A histidine sits on a helix of our target, a STAS domain-containing protein from Streptomyces, offering both a flat ring and hydrogen-bonding nitrogens among arginines and hydrophobic side chains. Our 89-residue minibinder meets this helix and the nearby loops with two helices of its own. All structures and outcomes here are computed predictions, untested by experiment.

Here is the target: MSLPNHPVDTDADAGPIVIPLAEIVDLANAERVHDDLRRLLRSAGTRVAIVDLRTPCLTAAAVGVLEQTQALADRLGVRLLVVAPHRLTRHVLRVTAADVYLAVHPDLLSALREAAAD

And here is the starting binder: QRRREEEEREEREERLEELALEAIDDIFELLDNGTLTVKQAIPQFSFLMSALSKQSSPHLHDKVLEEAIKKFAKKYNPEHIYEVFSLVQ

Predicted starting complex, target first:
């Protein structure tokens, strides 16, 4: 299942875009998932994007996609926030040191609060 | 300063140990409640152990692996032990 294709929001006061990631990312779909995230980031017209990790399974391929997405967000001047509601996912991000470059939140409300504090 | 650097390294190892053991507990809890299948849990476990081998001492890696094997042997069929163990080379 592909990520949703959101209309571009060009209002300067528009809230952050929330991108649900509801599928398990593996080597077979990683390129497609990254391409979908890239398209959404380029088209959103937002200053903040939130990727919501909805599965507890976070493979090496998934972390690679998140790293590439963070690099793109940096180039676009978009602040990327990651929501990881499963404790396993947060611990995996910490043990792999991915949380050094990803802004990880335990729930969507926490991420929305950070986005609003700008 | 040599003492301070040693203390910081020890604290980092302790934090990694705690995170890794809690991740192991979480994998097994998710297996128990059916949220993860064994097929899904094996790559999670392998990724965790690979990350530990890069981030920590061999002692910590082996300690976490031993705890995982012990938990697995208490809770699941032995045939799954071979699947998990064979991926942690």
């Amino acid at each position: 299942m592909s990520l949703p294709n959101h209309p571009v929001d060009t209002d300067a006061d528009a809230g952050p875009i929330v991108i649900p990631l509801a599928e398990i990312v593996d080597l077979a779909n990683a390129e497609r998932v990254h391409d979908d995230l890239r398209r959404l980031l380029r088209s959103a017209g937002t200053r903040v994007a939130i990727v919501d990790l909805r599965t507890p399974c976070l493979t090496a391929a998934a972390v690679g996609v998140l790293e590439q997405t963070q690099a793109l967000a940096d180039r676009l001047g978009v602040r990327l926030l990651v929501v990881a509601p499963h404790r396993l996912t947060r611990h995996v991000l910490r043990v792999t040191a991915a949380d050094v470059y990803l802004a990880v939140h335990p729930d969507l409300l926490s991420a929305l609060r950070e986005a609003a504090a700008d | 300063q040599r003492r301070r650097e040693e203390e910081e390294r020890e604290e980092r190892e302790e934090r990694l140990e705690e995170l890794a053991l809690e991740a192991i507990d979480d994998i097994f809890e998710l297996l128990d409640n059916g949220t993860l299948t064994v097929k899904q849990a094996i790559p999670q476990f392998s990724f965790l152990m690979s990350a530990l081998s890069k981030q920590s001492s061999p002692h910590l890696h082996d300690k976490v692996l031993e705890e995982a094997i012990k938990k697995f042997a208490k809770k699941y069929n032995p045939e799954h032990i071979y699947e998990v163990f064979s991926l942690v080379q």

Each variant is made from the best design so far, the parent sequence, and its changes are carried forward only if predicted binding improves.

We begin with Leu30Arg, in the binder's first helix, where leucine rests against the target's Pro56 and Leu88. The change makes predicted binding far worse. No reliable placement of the binder emerges, so we can only infer that a flexible, charged side chain suits this hydrophobic spot poorly, especially near the target's Arg87.

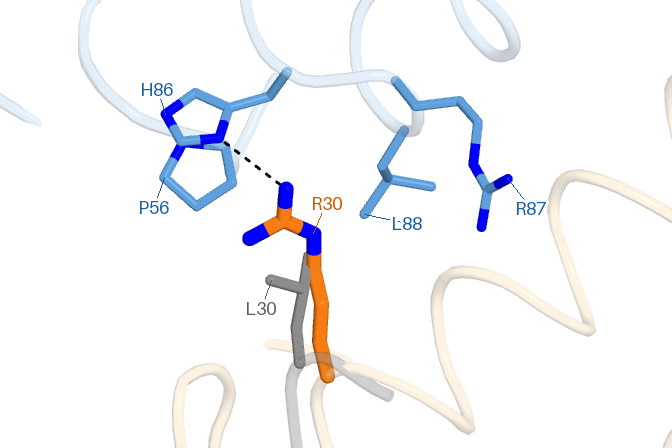
Leu30Arg is shown with the old side chain in gray, the new one in orange, and target residues Pro56, His86, Arg87 and Leu88 in blue. These views use one predicted model apiece and draw its polar contacts as dashes; the discussion ignores those that don't recur across predictions.

In the second helix, binder Leu52 touches the target's Val95. If we introduce Leu52Phe, we see predicted binding hold about steady. Phenylalanine keeps that contact, and binder Ala23 now meets target His91. The larger ring finds no additional partner, which may be why it adds nothing.

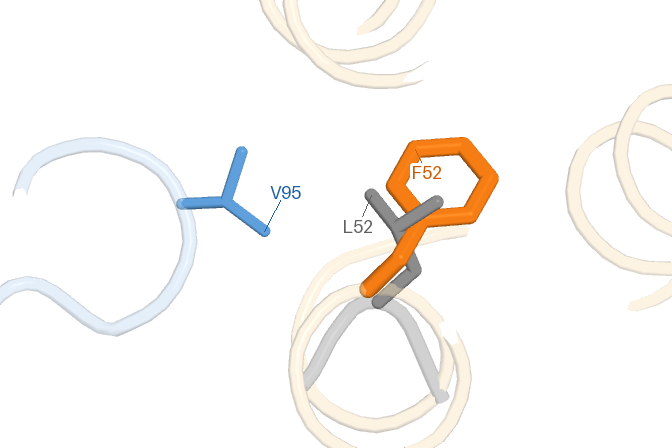
Leu52Phe is shown beside target Val95.

Leu19Ser/Leu52Glu replaces two binder leucines, the first lying against target His91 and Arg94, the second against Val95. Following these changes, the complex shows greatly impaired binding in the prediction. Ser19 hydrogen-bonds to both of the old partners, but Glu52 has no lasting contact, and binder Leu48 also loses target Val95. New polar contacts apparently cannot repay the lost hydrophobic packing, though we cannot divide the blame between the changes.

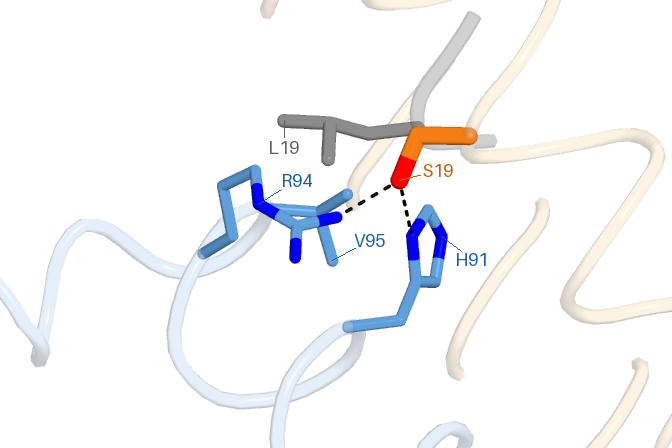
Leu19Ser is shown with target His91, Arg94 and Val95.

Next we assess Ala23Asp, at a first-helix alanine that only grazes target Leu88 and His91. Its computed binding is far weaker than that of the parent sequence, and the binder's position becomes uncertain. There is probably too little room here for a carboxylate, and too little water to solvate it.

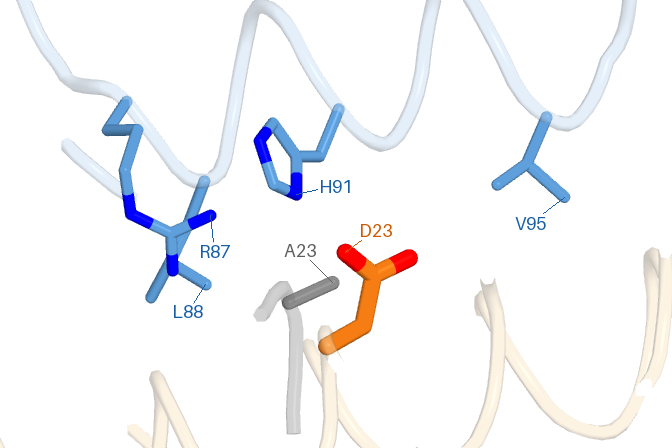
Ala23Asp is shown with target Arg87, Leu88, His91 and Val95.

Phe47Met alters a second-helix ring that spans the target's Thr59, Ala60, Val63, Val92 and Thr96. Against the parent sequence, it is predicted to give a poorer binder. Methionine keeps most of these neighbours but misses Val63, and binder Gln44 stops packing against target Leu58. A slender, flexible chain may fill this space less well than the ring.

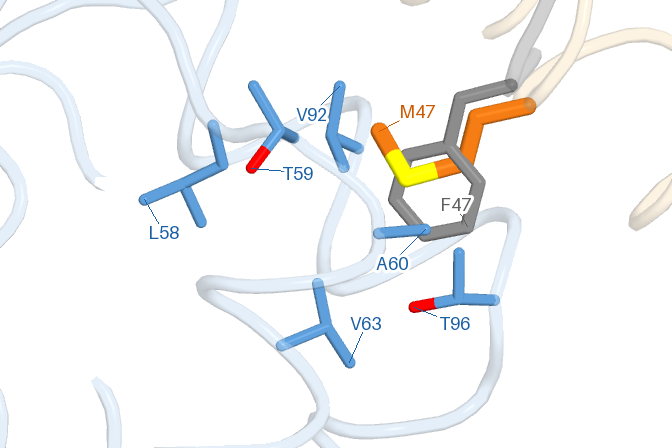
Phe47Met is shown among target Leu58, Thr59, Ala60, Val63, Val92 and Thr96.

Phe47Trp puts a larger ring against that same patch. This variant is predicted to underperform the parent sequence by a wide margin. We have no trustworthy arrangement to inspect, but the indole may simply be too bulky to let the helix settle.

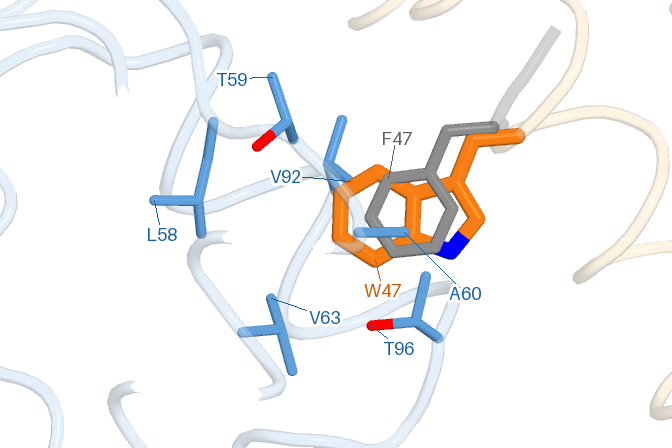
Phe47Trp is shown among target Leu58, Thr59, Ala60, Val63, Val92 and Thr96.

Back on the first helix, Glu22 hydrogen-bonds to the target's His91. Glu22Met makes little difference to modelled binding. Methionine lies against the histidine, binder Asp26 takes up a hydrogen bond to it, and binder Glu29 pairs with target Arg87, while some packing elsewhere is lost. The gains and losses seem to cancel.

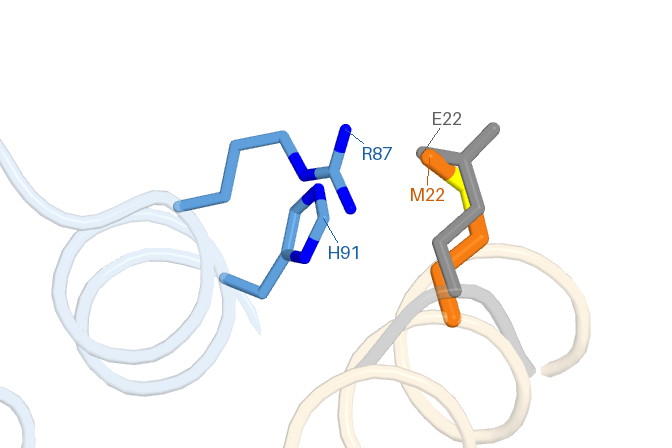
Glu22Met is shown with target Arg87 and His91.

Now take binder Leu16, which touches target Val95 from the first helix, together with Phe47 in its patch around target Ala60 and Val92. If we introduce Leu16Gln/Phe47Pro, we see far looser predicted binding, with no dependable docking. Proline can disrupt a helix and glutamine makes a hydrophobic contact polar, so either or both could be responsible.

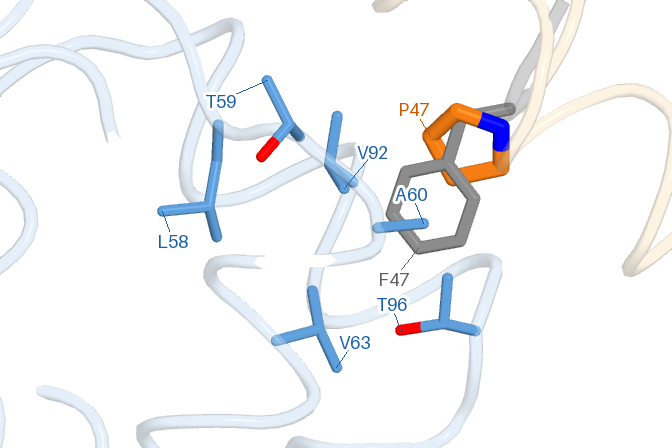
Phe47Pro is shown among target Leu58, Thr59, Ala60, Val63, Val92 and Thr96.

Asp26, on the binder's first helix, forms a salt bridge with target Arg87, and both touches Leu88 and hydrogen-bonds to its backbone. Following Asp26Glu, the modelled complex shows impaired binding. Glutamate keeps the salt bridge and lies against both residues, but the backbone hydrogen bond is gone. The charge is the same, so the extra methylene probably carries the carboxylate out of position.

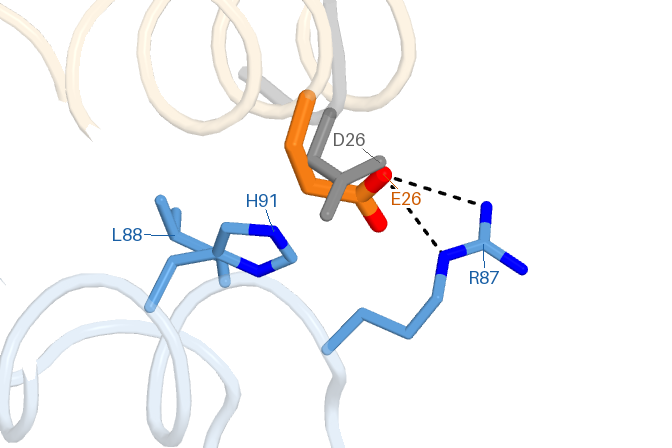
Asp26Glu is shown with target Arg87, Leu88 and His91.

The variant we turn to now is Ala51Leu, where a second-helix alanine sits against target Val95 and Thr96. Its predicted binding is much weaker than the parent's. Leucine touches the same pair, but binder Leu52 loses target Val95 and binder Leu19 loses target His91. The added bulk plausibly wedges the surfaces apart.

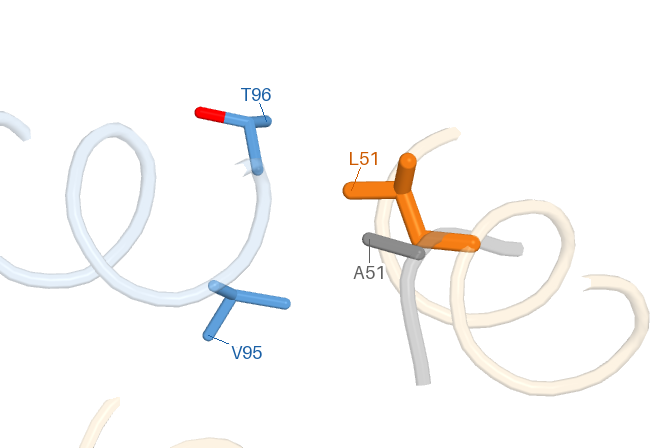
Ala51Leu is shown beside target Val95 and Thr96.

Leu36Phe lies in the loop between the binder's helices, where leucine contacts target Pro56. Against the parent sequence, it is predicted to leave binding essentially unchanged. The ring reaches target Cys57 and Leu88 as well as Pro56, so a wider footprint need not bring an advantage.

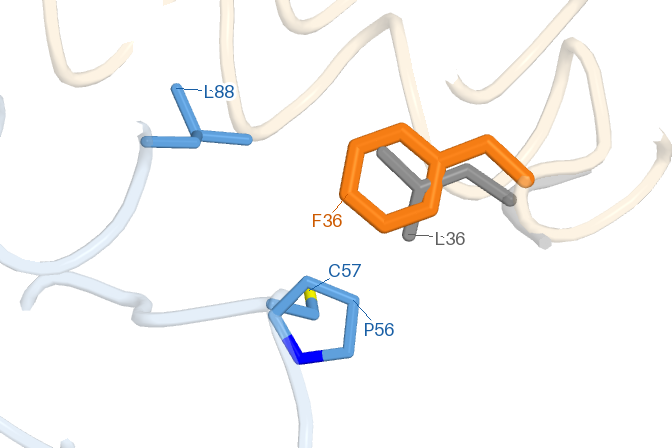
Leu36Phe is shown with target Pro56, Cys57 and Leu88.

With Leu30Tyr we return to the leucine facing target Pro56 and Leu88. This variant is predicted to outperform the parent sequence, and takes its place. Tyrosine retains both contacts, touches and hydrogen-bonds to target His86, and bonds to the backbone of Arg87. Nearby, binder Asp26 gains a hydrogen bond to target His91, and binder Glu29 a salt bridge to Arg87. Unlike arginine, tyrosine probably preserves the hydrophobic cover while delivering a neutral polar tip to its edge.

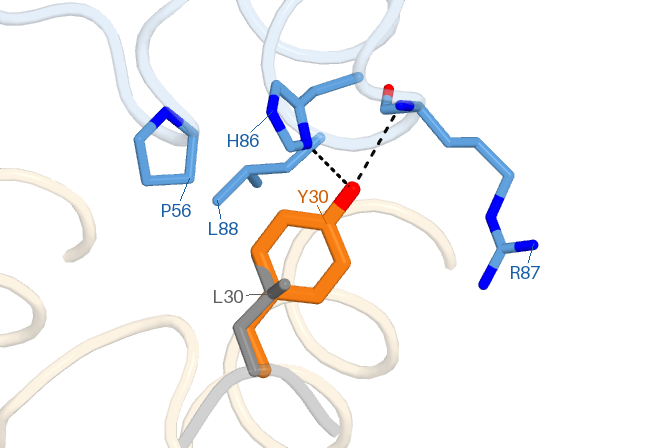
Leu30Tyr is shown with target Pro56, His86, Arg87 and Leu88.

On this Tyr30 background, Phe47Asp exchanges the ring spanning target Thr59, Ala60, Val63, Val92 and Thr96 for a short acid. The change makes predicted binding better, and we carry it forward. Aspartate gives up most of that packing, but touches Ala60 and hydrogen-bonds to its backbone, while binder Gln55 bonds to the backbone of target Thr96. A short carboxylate is a good partner for an available backbone NH, which may explain a gain that neither methionine nor tryptophan offers.

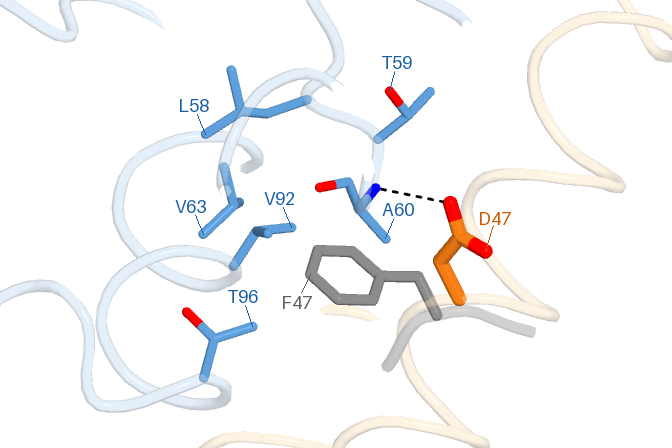
Phe47Asp is shown among target Leu58, Thr59, Ala60, Val63, Val92 and Thr96.

In the new parent sequence, Ala51 only brushes target Val95 and Thr96. If we introduce Ala51Gln, we see much looser computed binding. Glutamine does contact Thr96, so the contacts alone don't explain the loss. Taken with the leucine result, it suggests that size is the problem, whatever the polarity.

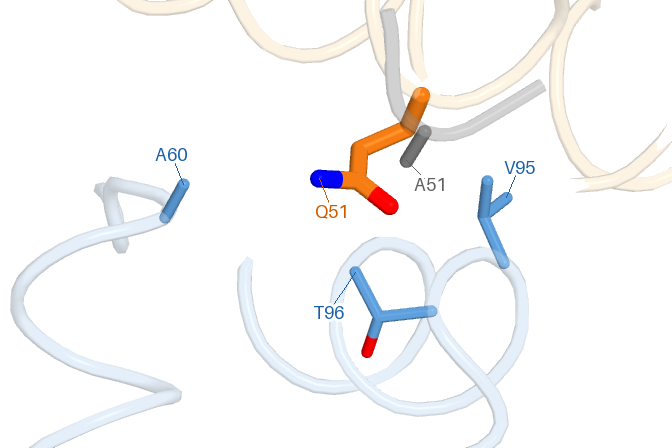
Ala51Gln is shown with target Ala60, Val95 and Thr96.

Asp26Ser/Tyr30Trp changes both the aspartate that engages target Arg87, Leu88 and His91 and the tyrosine that covers Pro56 and Leu88 and bonds to the Arg87 backbone. Following these changes, predicted binding is severely impaired, and the binder has no well-defined position. Serine cannot form the salt bridge, and tryptophan is larger and lacks the hydroxyl. Either could account for the loss.

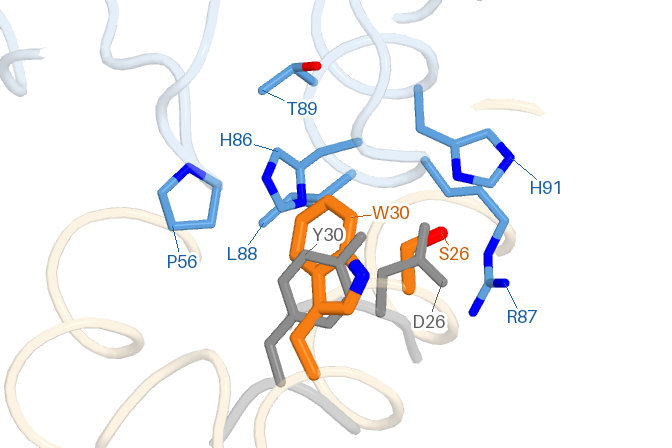
Asp26Ser/Tyr30Trp is laid onto the earlier design's pose, with target Pro56, His86, Arg87, Leu88, Thr89 and His91.

Consider Leu19Val/Ala20Thr, on the first helix, where Leu19 now touches only target Arg94 and Ala20 lies just within reach of Val95. This variant's predicted binding is stronger than the parent's, so it becomes the parent sequence. Val19 contacts target His91, Arg94 and Val95, Thr20 still only skims Val95, and binder Gln55 settles against target Thr96. The compact valine may fit the target helix more snugly, but neither change is tested alone, so the credit belongs to the pair.

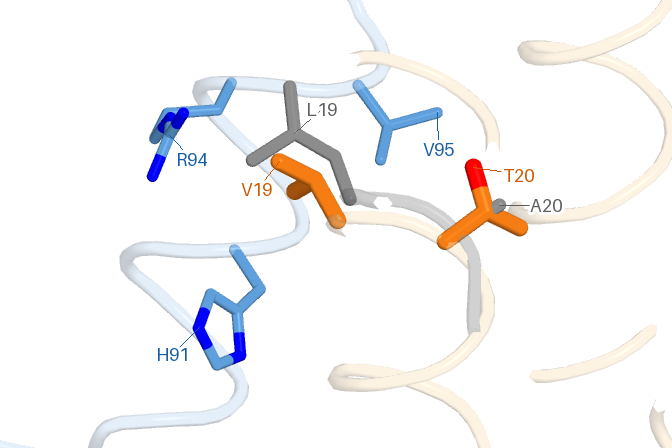
Leu19Val/Ala20Thr is shown with target His91, Arg94 and Val95.

Gln55Glu puts a charge on the second-helix glutamine that touches target Thr96 and hydrogen-bonds to its backbone. Against the parent sequence, we expect about equal binding. Glutamate keeps the packing and loses the hydrogen bond, suggesting that this bond contributes little.

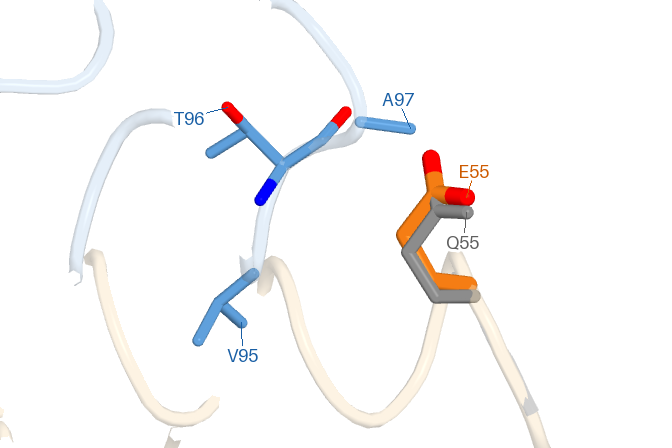
Gln55Glu is shown with target Val95, Thr96 and Ala97.

Gln55Arg gives the opposite charge to that same neighbour of target Thr96. In the prediction, this variant performs much like the parent sequence. Arginine bonds instead to the backbones of target Arg94 and Val95 and rests on Ala97. These are probably exposed contacts, for which water competes readily.

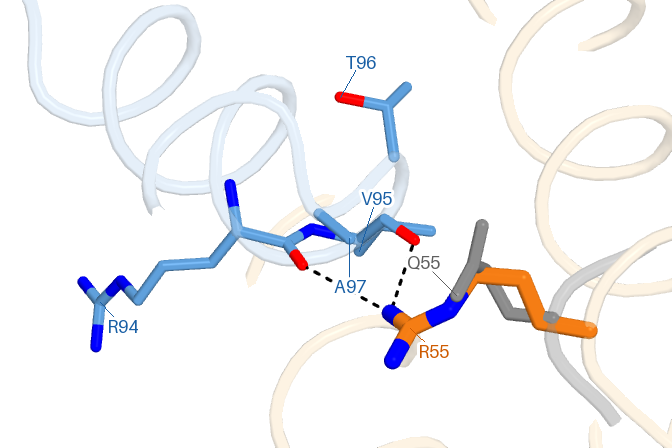
Gln55Arg is shown with target Arg94, Val95, Thr96 and Ala97.

Asn33Asp changes a first-helix residue that has no persistent contact with the target. It makes no appreciable difference to predicted binding. Aspartate finds no partner either, presumably because it lies too far from the target.

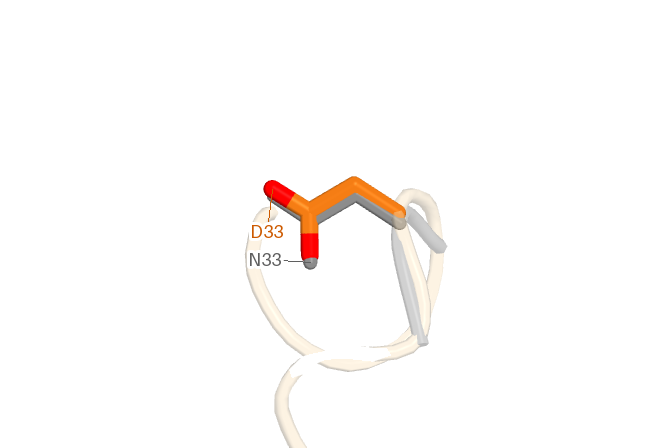
Asn33Asp is shown with no target residue close enough to be drawn.

The best design overall therefore carries Leu19Val/Ala20Thr/Leu30Tyr/Phe47Asp. It is predicted to bind far better than the starting binder, with a confidently modelled interface.

Here is its sequence: QRRREEEEREEREERLEEVTLEAIDDIFEYLDNGTLTVKQAIPQFSDLMSALSKQSSPHLHDKVLEEAIKKFAKKYNPEHIYEVFSLVQ

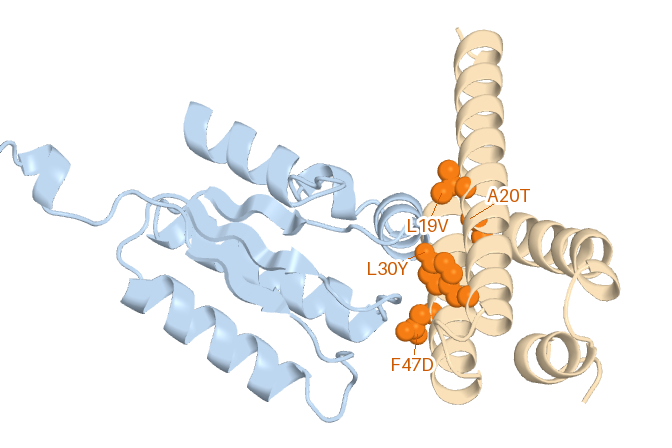
The whole final complex is shown with the target in pale blue, the binder in pale orange, and the side chains that differ from the start as orange spheres.

So what does this target want? On the binder's first helix, the predictions favor aspartate at 26, whose length suits target Arg87, His91 and the Leu88 backbone, and tyrosine at 30, which covers target Pro56 and Leu88 while bonding to the Arg87 backbone. They also favor binder Val19 and Thr20 together, near target Val95, and a small alanine at 23 against target His91.

On the second helix, they favor aspartate at 47, bonded to the backbone of target Ala60, and alanine at 51. Binder Leu16, Ile27 and Leu48 supply hydrophobic contacts, and Gln44 bonds to the backbone of target Leu58, though none of these is varied alone. Binder positions 22, 33, 36, 52 and 55 tolerate the single changes tried.

The predictions argue against arginine at 30, an acid at 23, a longer acid at 26, methionine or tryptophan at 47, and larger side chains at 51. The paired changes also suggest caution with proline in a helix, or with making several interface leucines polar at once. Overall, they favor close hydrophobic packing around target Pro56, Leu88 and Val95, with polar groups of just the length to meet the target's backbone.